The surface this antibody covers is a mixed one: two stretches of strand, the loops beside them and the start of a short helix, with greasy valines, isoleucines and a methionine set among arginines and glutamates. It belongs to a gamma-butyrobetaine hydroxylase-like N-terminal domain-containing protein from the Terrabacteria group. The heavy chain covers most of it with all three of its loops, and the light chain adds contacts along one side. Structures and rankings alike were computed, not measured, so every effect on binding described here is a prediction.

Target sequence: MMSPRMPTPVEVGSIVGKTFRITWSDGHRSTCSWKALRLACPCAHCRGEWADGRTVDPSSIREDVHPMRIERVGAYALQPTWWDGHNTGLYTFHMLRFELCECAECTAARSARAAR

Starting antibody, heavy then light chain: VH: QVQLLESGGKLVKPGGSLRLSCAASGFTFRHYDMIWIRQAPGKGLEWISYIEGFDGYEIYADSLMGRFTISRDNAKNSLYLQMNSLRTEDTAVYYCARIVDGSGGWIWFYERIDHWGQGTLVTVSS VL: DIVMTQSPLSLPVTPGEPASISCRSSQSLQYGLGMSALEWYLQKPGQSPQLLIYLASKRASGVPDRFSGSGSGTDFTLKISRVEAEDAGVYYCMQNDNGRYTFGGGTKVEIK

This is the structural model for those sequences.
Amino acid sequence: MMSPRMPTPVEVGSIVGKTFRITWSDGHRSTCSWKALRLACPCAHCRGEWADGRTVDPSSIREDVHPMRIERVGAYALQPTWWDGHNTGLYTFHMLRFELCECAECTAARSARAAR
Amino acid sequence: QVQLLESGGKLVKPGGSLRLSCAASGFTFRHYDMIWIRQAPGKGLEWISYIEGFDGYEIYADSLMGRFTISRDNAKNSLYLQMNSLRTEDTAVYYCARIVDGSGGWIWFYERIDHWGQGTLVTVSS
Amino acid sequence: DIVMTQSPLSLPVTPGEPASISCRSSQSLQYGLGMSALEWYLQKPGQSPQLLIYLASKRASGVPDRFSGSGSGTDFTLKISRVEAEDAGVYYCMQNDNGRYTFGGGTKVEIK
């Protein structure tokens, strides 16, 4: 088995489709709803890594949440700036490609791994 | 330079069908989202449909009741509008238009219409 | 579902005088960080529309600074500080709900 190379984004979709869609260098097309992406924000604040341990309340995030822009950070992550100005989450390519993709193939793969 | 040229507009009887084309040149077509907008004679502008360059995701104005289908062929740099069950109120000039977002190291920022074609006239009459 | 209402419907203007066009939306167009997803277009006689203003107040490339946009939420204004003959045409506001667009009814600016 070859050593995996980290897939990189080749192209991203617009906000029109209500999902964050990415074509990756390994040929995969990932999809993740904007709300799911927002709820999965990896920054310290959203993960509850502040003193009180609280995480983002899902009901506080609008169903129509969307980014204002998305920036590439280095060679390893994307950083959205959300409608409310929140912009502290760095979503690594690994996270976007393997952890957050909601397509049937990726969902099944994660479910299979978790059952082991 | 960016060019958009609509074609296929003609006289059609009510209940008929018509396919409009929009030929694009001067840019990498597959990288841009595209839309159709129409303008009835002497009236205002009405958005019809939007299609992404990324994967062909489509949205439609609710008022069309599923009669129109947007599509694109990235290999031919062409955008299409299939119109079925045409009615006299579909008489209009039909424009294709290109959507841009931010660039220059950004993935995207606020999408807006930056170029319009010259339009093609569709007349629906007995 | 968003309704855009423009006033006035017709605006005769003497060259060199200011003009003001109003646009109101049935719902807030707040896009984020104080910006609103509202655009202004000009359709000159016999031409396709052209973009003047986006995000309520940002001038598109090549648009003269006599054009300015203002407003937020539901109430928006396009101003022309000194109207020139080439400014004649129909002005449209448009809301942009992430690729779902609704235009106002238009304001015809006529040069006297």
């Amino acid at each position: 088995m070859m050593s995996p190379r980290m897939p990189t984004p080749v192209e991203v979709g617009s906000i029109v489709g209500k999902t964050f869609r990415i074509t990756w260098s390994d040929g995969h097309r990932s999809t993740c709803s904007w709300k799911a992406l927002r709820l999965a924000c990896p920054c310290a604040h959203c993960r509850g890594e502040w003193a009180d341990g609280r995480t983002v309340d899902p009901s506080s995030i609008r169903e129509d949440v969307h980014p204002m822009r998305i920036e590439r950070v280095g060679a390893y992550a994307l950083q959205p700036t959300w409608w409310d100005g929140h912009n502290t989450g760095l979503y690594t390519f690994h996270m976007l490609r393997f952890e957050l993709c909601e397509c049937a193939e990726c969902t099944a793969a994660r479910s299979a791994r978790a059952a082991r | 330079q960016v060019q958009l040229l609509e074609s296929g507009g003609k006289l059609v009887k009510p209940g008929g069908s018509l396919r409009l084309s929009c030929a694009a040149s001067g840019f990498t077509f597959r990288h841009y989202d595209m839309i159709w907008i129409r303008q009835a004679p002497g009236k205002g502008l009405e958005w019809i449909s939007y299609i992404e360059g990324f994967d062909g995701y489509e949205i439609y104005a609710d008022s069309l009741m599923g009669r129109f289908t947007i599509s694109r062929d990235n290999a031919k740099n062409s955008l299409y509008l299939q119109m079925n069950s045409l009615r006299t109120e579909d008489t209009a000039v039909y424009y294709c238009a290109r959507i841009v977002d931010g660039s220059g190291g950004w993935i995207w920022f606020y999408e807006r219409i930056d170029h319009w074609g010259q339009g093609t006239l569709v007349t629906v009459s007995s | 579902d968003i309704v855009m209402t423009q006033s006035p419907l017709s605006l005769p203007v003497t060259p060199g005088e200011p003009a003001s066009i109003s646009c109101r939306s049935s719902q807030s167009l707040q896009y984020g960080l104080g910006m609103s997803a509202l655009e202004w277009y000009l359709q000159k006689p016999g031409q396709s529309p052209q973009l003047l203003i986006y995000l309520a107040s940002k001038r598109a490339s090549g648009v003269p600074d006599r054009f300015s946009g203002s407003g937020s939420g539901t109430d928006f204004t396009l101003k022309i500080s000194r109207v020139e003959a080439e400014d004649a045409g129909v002005y449209y506001c448009m809301q942009n709900d992430n690729g779902r667009y609704t235009f106002g009814g238009g304001t015809k600016v006529e040069i006297k």

Residues are numbered sequentially along each chain, not by an antibody scheme. In the starting model, heavy Glu52 and Asp55 formed salt bridges with target Arg21, while heavy Phe54 lay across target residues from Glu11 to Thr23. The third heavy loop ran along target residues 67 to 71. Light Tyr31 and Leu33 rested against target Met68.

## Heavy positions 30 and 102

This variant paired two heavy-chain mutations: arginine 30 to serine in the first loop and glycine 102 to arginine in the third. Benchmarked against the parent, it was predicted to rank far higher for binding, and it became the new parent. Arg30 had formed a salt bridge with target Glu11 but also sat near target Arg29, a like charge. Ser30 only grazed Glu11, while Arg102 made its own salt bridge there and hydrogen-bonded to the backbone of Val12. Moving the positive charge away from Arg29 may have helped, though the two mutations were never separated.

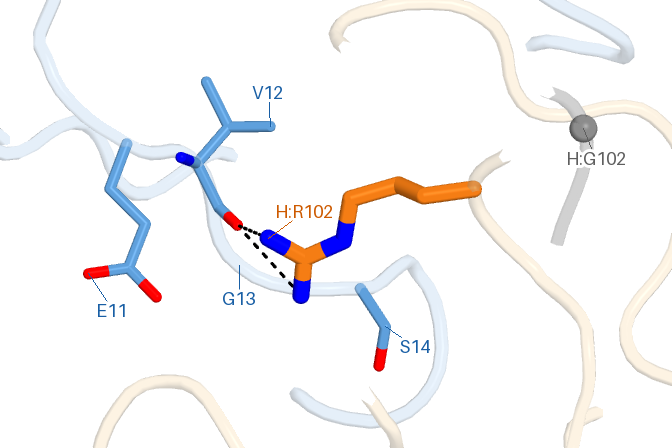
Heavy glycine 102 to arginine, with the old side chain in gray, the new one in orange and target residues Glu11, Val12, Gly13 and Ser14 in blue. Only one of the repeated predictions is pictured each time, with dashes for its possible hydrogen bonds; the text follows the consensus of the predictions, so the two can differ.

## Heavy position 57 and light position 98

Here heavy tyrosine 57 to phenylalanine, in the second loop, was joined by light asparagine 98 to phenylalanine, in the third. All told, the variant was predicted to bind the target far more weakly, so the parent stayed. Tyr57 had covered target Val16 and Gly17; Phe57 kept Gly17 but swapped Val16 for Arg21. Asn98 had made only light contacts, whereas Phe98 lay against Ile15, His66, Pro67 and Met68. Added contact did not bring a better prediction, and the contacts don't explain why.

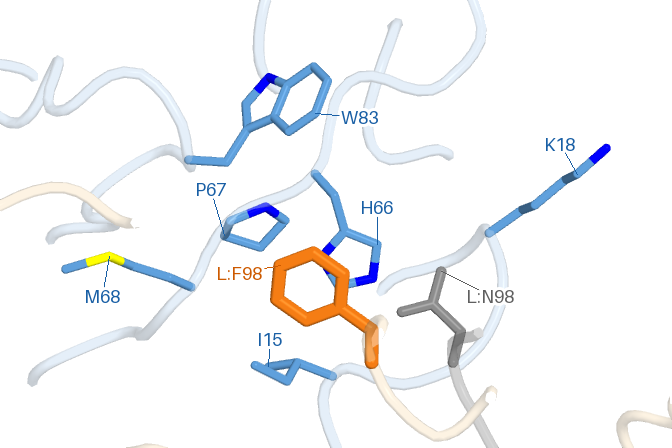
Light asparagine 98 to phenylalanine, near target residues Ile15, His66, Pro67 and Met68.

## Light positions 33 and 99

Two light-chain mutations came next: leucine 33 to isoleucine in the first loop and glycine 99 to serine in the third. The predicted affinity of this variant, set against the parent, came out far behind, and the parent was kept. Leu33 had rested on target Met68 and Gly85, but Ile33 held no steady contact. Ser99, like Gly99, touched the target only lightly. Leucine and isoleucine are equally greasy, so a difference in shape may matter at 33. Heavy Phe54 and Trp106 also lost some contacts, so the blame can't be pinned on one residue.

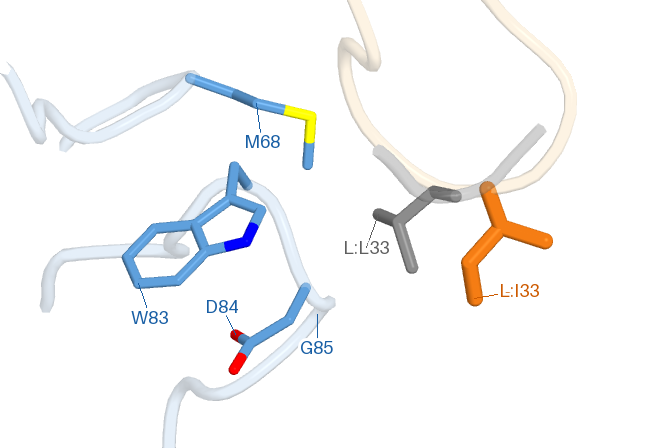
Light leucine 33 to isoleucine, beside target residues Met68, Trp83, Asp84 and Gly85.

## Heavy position 106 and light position 98

This variant combined heavy tryptophan 106 to tyrosine, in the third loop, with light asparagine 98 to histidine. Benchmarked against the parent, it was predicted to rank lower for binding, and the parent stood. Trp106 had spread over target residues Pro9 to Val12 and Arg72, while Tyr106 rested on Arg69 and Glu71 instead. His98 gained contact with Ile15 and His66. Tyrosine's smaller ring system may cover this patch less fully, but the light-chain mutation clouds that reading.

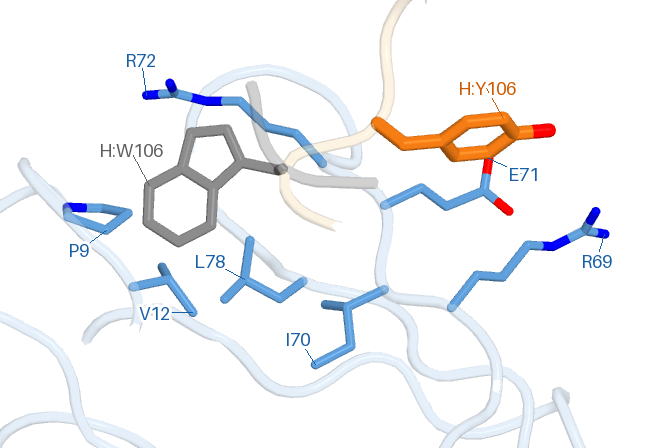
Heavy tryptophan 106 to tyrosine, among target residues including Pro9, Val12, Glu71 and Arg72.

## Heavy position 59 and light position 98

Heavy isoleucine 59 to tyrosine, at the end of the second loop, was tested with light asparagine 98 to leucine. All told, the variant was predicted to bind the target far more weakly, leaving the parent in place. In the parent, Ile59 sat against target Val16 and Asn98 made only light contacts. The model gave no dependable placement for the variant, so its new contacts can't be read. One possibility is that tyrosine is too bulky for the spot isoleucine filled.

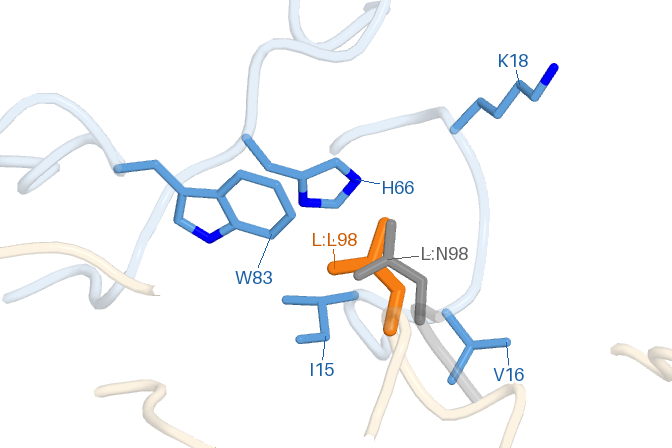
Light asparagine 98 to leucine, near target residues Ile15, Val16, Lys18, His66 and Trp83.

## Heavy position 33, to histidine

A single mutation, heavy aspartate 33 to histidine, changed the first loop. The predicted affinity of this variant, set against the parent, came out far behind, so the parent was retained. Asp33 had hydrogen-bonded to target Ser14. The variant's own pose was too uncertain to show what histidine did instead, but replacing a small acid with a bulkier ring probably disrupted that contact.

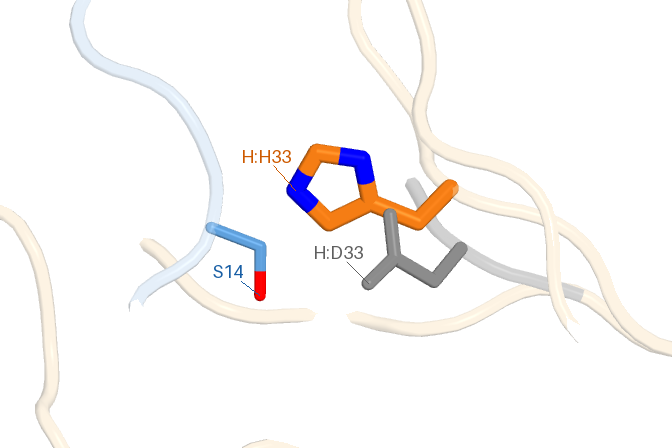
Heavy aspartate 33 to histidine, facing target Ser14.

## Heavy positions 33 and 111

This variant carried heavy aspartate 33 to serine and, in the third loop, heavy glutamate 111 to tryptophan. Benchmarked against the parent, it was predicted to rank lower for binding, and the parent carried on. Ser33 made no steady contact, so the hydrogen bond from position 33 to target Ser14 was gone, perhaps because serine is shorter than aspartate. Trp111 lay more fully than Glu111 against Ser14, Ile15 and Val16, and heavy Tyr50 picked up a hydrogen bond to Ser14. In the prediction, these gains did not make up the difference.

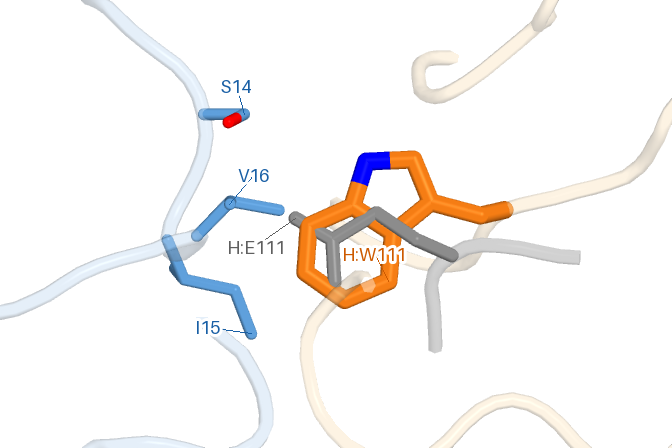
Heavy glutamate 111 to tryptophan, against target residues Ser14, Ile15 and Val16.

## Heavy position 107

Heavy isoleucine 107 to asparagine, in the third loop, was tested alone. All told, the variant was predicted to bind the target no differently, and the parent was not replaced. Ile107 had only brushed target Arg69, Ile70 and Glu71. Asn107 paired with Ile70 backbone to backbone, a link that doesn't depend on the side chain. That suggests the side chain itself contributes little here, which would explain why a polar one was tolerated.

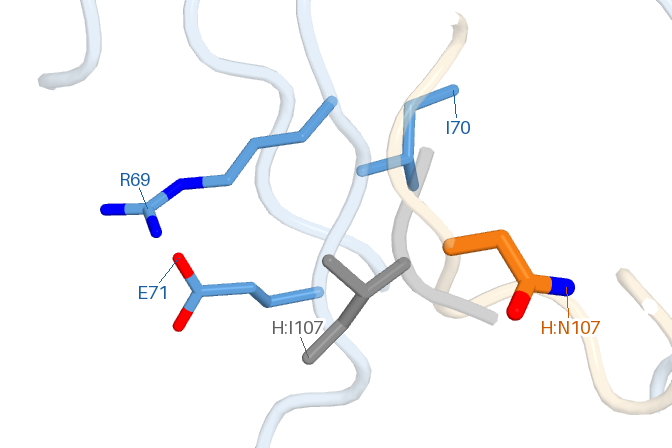
Heavy isoleucine 107 to asparagine, next to target residues Arg69, Ile70 and Glu71.

## Heavy position 59 and light position 31

Heavy isoleucine 59 to tyrosine returned, now with light tyrosine 31 to arginine in the first loop. The predicted affinity of this variant, set against the parent, came out behind, and the parent remained. Tyr59 only skimmed target Val16 and Gly17, where Ile59 had made firm contact with Val16. Arg31 left His66 for Trp83. Heavy Glu52 also lost its hydrogen bonds to Ser14, which may have cost more than the new backbone links in the third heavy loop returned.

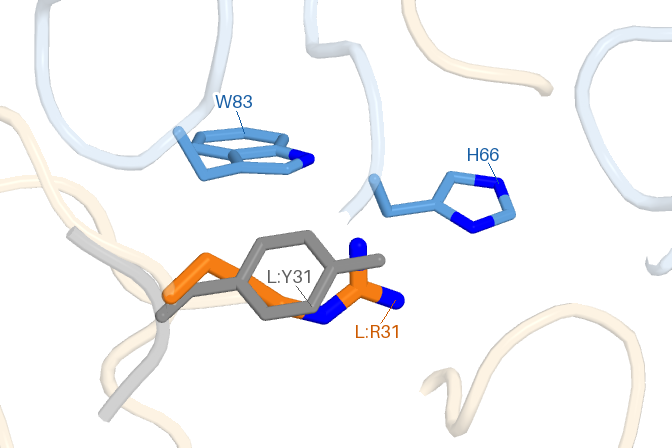
Light tyrosine 31 to arginine, between target residues His66 and Trp83.

## Heavy positions 33 and 57

Two heavy-chain mutations were paired: aspartate 33 to tyrosine and tyrosine 57 to glutamate. Benchmarked against the parent, the variant was predicted to rank far lower for binding, so the parent held. The parent's Asp33 hydrogen-bonded to target Ser14, and its Tyr57 covered Val16 and Gly17. With no reliable pose for the variant, the new contacts are unknown. A charged glutamate is a poor chemical match for greasy Val16, which may be part of the reason.

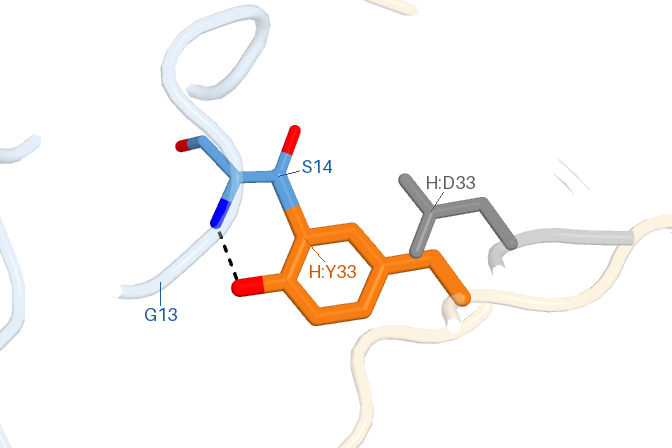
Heavy aspartate 33 to tyrosine, near target residues Gly13 and Ser14.

## Heavy positions 54 and 109

Heavy phenylalanine 54 to leucine, in the second loop, was combined with phenylalanine 109 to tyrosine, in the third. All told, the variant was predicted to bind the target far more weakly, and the parent went forward. Phe54 had the broadest reach of any binder residue, touching target Glu11, Val12, Gly13, Arg21, Ile22, Thr23 and Arg29. Phe109 merely brushed Met68. The variant could not be placed with confidence, but leucine, lacking an aromatic ring, probably covers less of that surface.

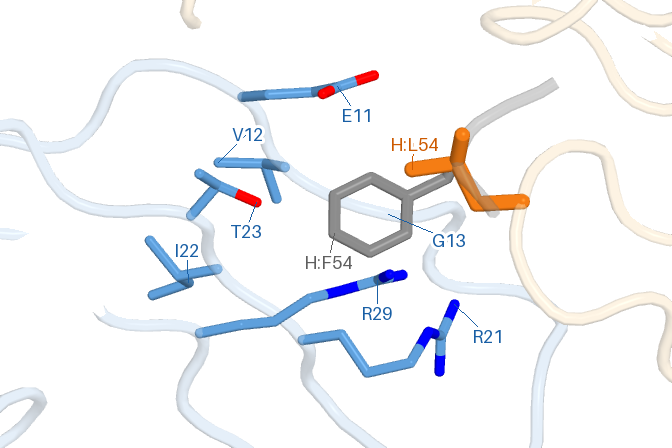
Heavy phenylalanine 54 to leucine, over target residues Glu11 to Gly13, Arg21 to Thr23 and Arg29.

## Heavy position 54, to lysine

The next variant changed only heavy phenylalanine 54 to lysine. Its predicted affinity, set against the parent, came out far behind, and the parent was kept. The mutation swapped a broad aromatic ring for a positive charge close to target Arg21 and Arg29. Like-charge repulsion is a likely contributor, though the variant's pose was too unsure to confirm it.

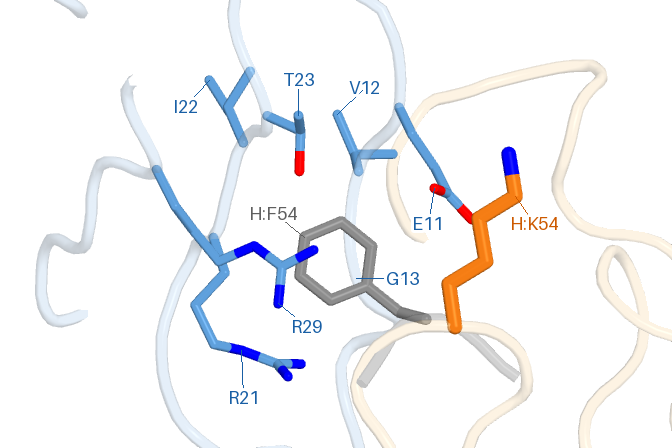
Heavy phenylalanine 54 to lysine, with the variant laid onto the earlier design's pose near target residues including Glu11, Arg21 and Arg29.

## Heavy position 52

Heavy glutamate 52 to isoleucine, in the second loop, was another single mutation. Benchmarked against the parent, the variant was predicted to rank far lower for binding, so the parent stayed. Glu52 had formed a salt bridge with target Arg21 and hydrogen bonds to both the side chain and the backbone of Ser14. Isoleucine can make none of these with its side chain, which plausibly explains the drop, even though the model settled on no clear pose.

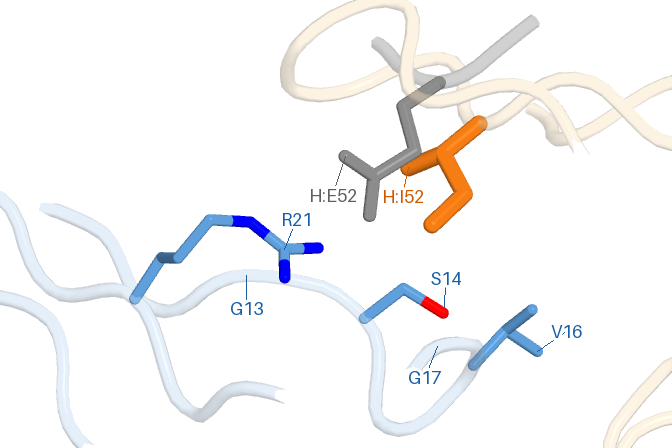
Heavy glutamate 52 to isoleucine, beside target residues Gly13, Ser14, Val16, Gly17 and Arg21.

## Heavy position 108

In the third loop, heavy tryptophan 108 to tyrosine was tested alone. All told, the variant was predicted to bind the target more strongly, and it became the new parent. Trp108 had lain against target Val12 and Ile70, while Tyr108 moved to Arg69. Around it, Arg102 came to rest on Ser14, Gly105 paired with the backbone of Arg72, and Trp106 gave up Pro9 and Val12 for Glu71. The smaller tyrosine may have let the loop settle differently, but the contacts don't prove it.

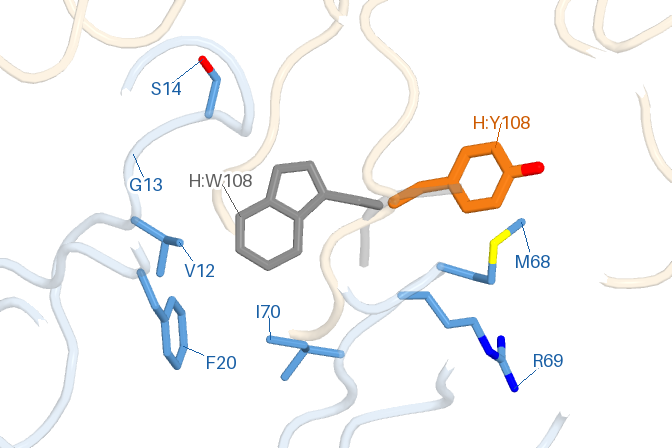
Heavy tryptophan 108 to tyrosine, among target residues including Val12, Met68, Arg69 and Ile70.

## Heavy position 105

Heavy glycine 105 to aspartate followed, again alone and in the third loop. The predicted affinity of this variant, set against the new parent, came out behind, so that parent was kept. Gly105 had paired with target Arg72 backbone to backbone; Asp105 made no steady contact. Glycine's backbone is unusually flexible, and losing that freedom may have broken the pairing. Tyr108 gained contacts with Ile15, Met68 and Ile70, but Arg102 lost Ser14.

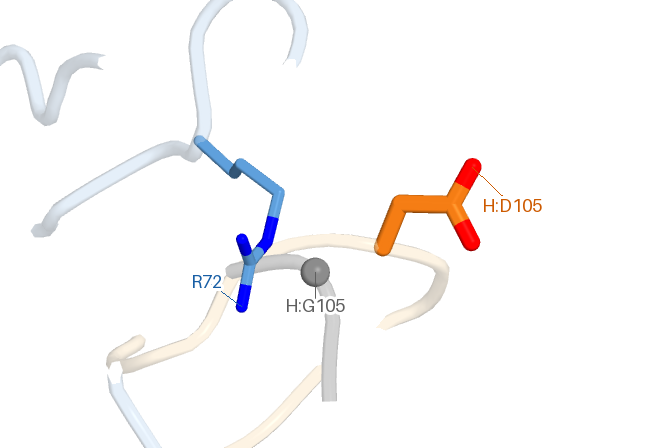
Heavy glycine 105 to aspartate, beside target Arg72.

## Heavy position 109

The mutation here was heavy phenylalanine 109 to alanine, still in the third loop. Benchmarked against the parent, the variant was predicted to rank lower for binding, and the parent was not replaced. In this parent, Phe109 lay against target Trp34, Pro67, Met68, Arg69 and Ile70, a much fuller contact than before tyrosine arrived at 108. Ala109 only brushed Met68, most likely because its side chain is too small to fill the space. The backbone pairing between Gly105 and Arg72 also disappeared.

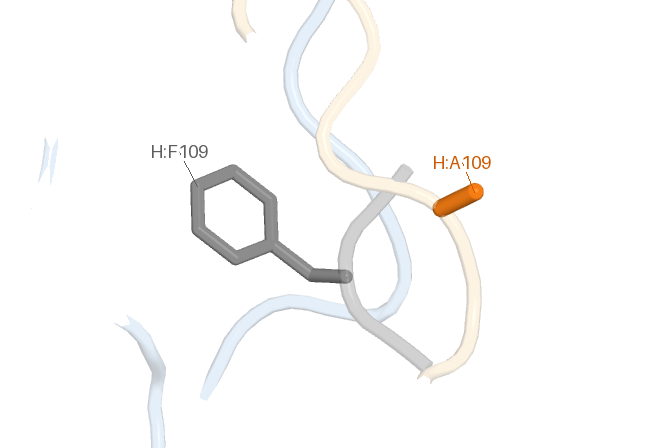
Heavy phenylalanine 109 to alanine, with the earlier binder laid onto the new pose and no target residue close enough to be drawn.

## The best design

The overall best was the variant with tyrosine at heavy 108. It differs from the start by three heavy-chain mutations, arginine 30 to serine, glycine 102 to arginine and tryptophan 108 to tyrosine, and is predicted to bind far more strongly. Its modelled interface merits moderate confidence.

Best antibody, heavy then light chain: VH: QVQLLESGGKLVKPGGSLRLSCAASGFTFSHYDMIWIRQAPGKGLEWISYIEGFDGYEIYADSLMGRFTISRDNAKNSLYLQMNSLRTEDTAVYYCARIVDRSGGWIYFYERIDHWGQGTLVTVSS VL: DIVMTQSPLSLPVTPGEPASISCRSSQSLQYGLGMSALEWYLQKPGQSPQLLIYLASKRASGVPDRFSGSGSGTDFTLKISRVEAEDAGVYYCMQNDNGRYTFGGGTKVEIK

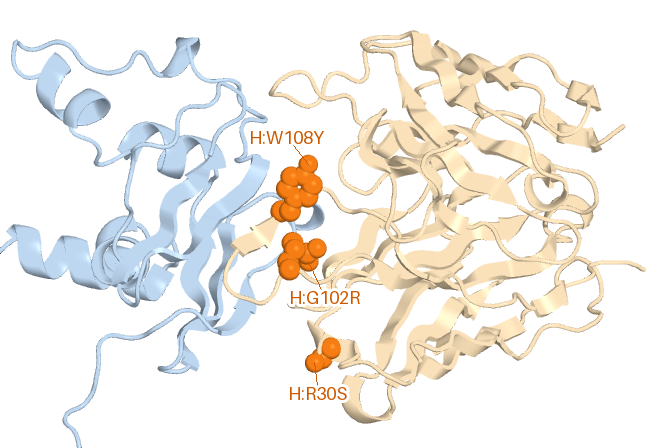
The whole complex, with the target in pale blue, the binder in pale orange and the side chains that differ from the start as orange spheres.

## What this target wants from a binder

The predictions favor a second heavy loop that answers both the charge and the grease of this surface. Position 52 wants an acid for target Arg21 and Ser14, and position 54 wants a broad aromatic ring: lysine alone fell far behind, as did leucine in a pair. Position 33 favors aspartate, since histidine alone and serine or tyrosine in pairs all lost ground. Isoleucine at 59 and tyrosine at 57 look worth keeping beside Val16, though both were tested only in pairs.

In the third heavy loop, the predictions favor glycine at 105, tyrosine over tryptophan at 108 and a large aromatic at 109. Position 107 tolerates a polar side chain. Tryptophan at 106 and arginine at 102 look useful, but neither was isolated.

On the light chain, leucine at 33 and tyrosine at 31 are the safer choices, with the same doubt. Asparagine 98 is best left alone: phenylalanine, histidine and leucine all came out behind, each alongside another mutation. What to avoid is clearest around Arg21 and Arg29, where a binder should not add positive charge at position 54 or give up the acid at 52.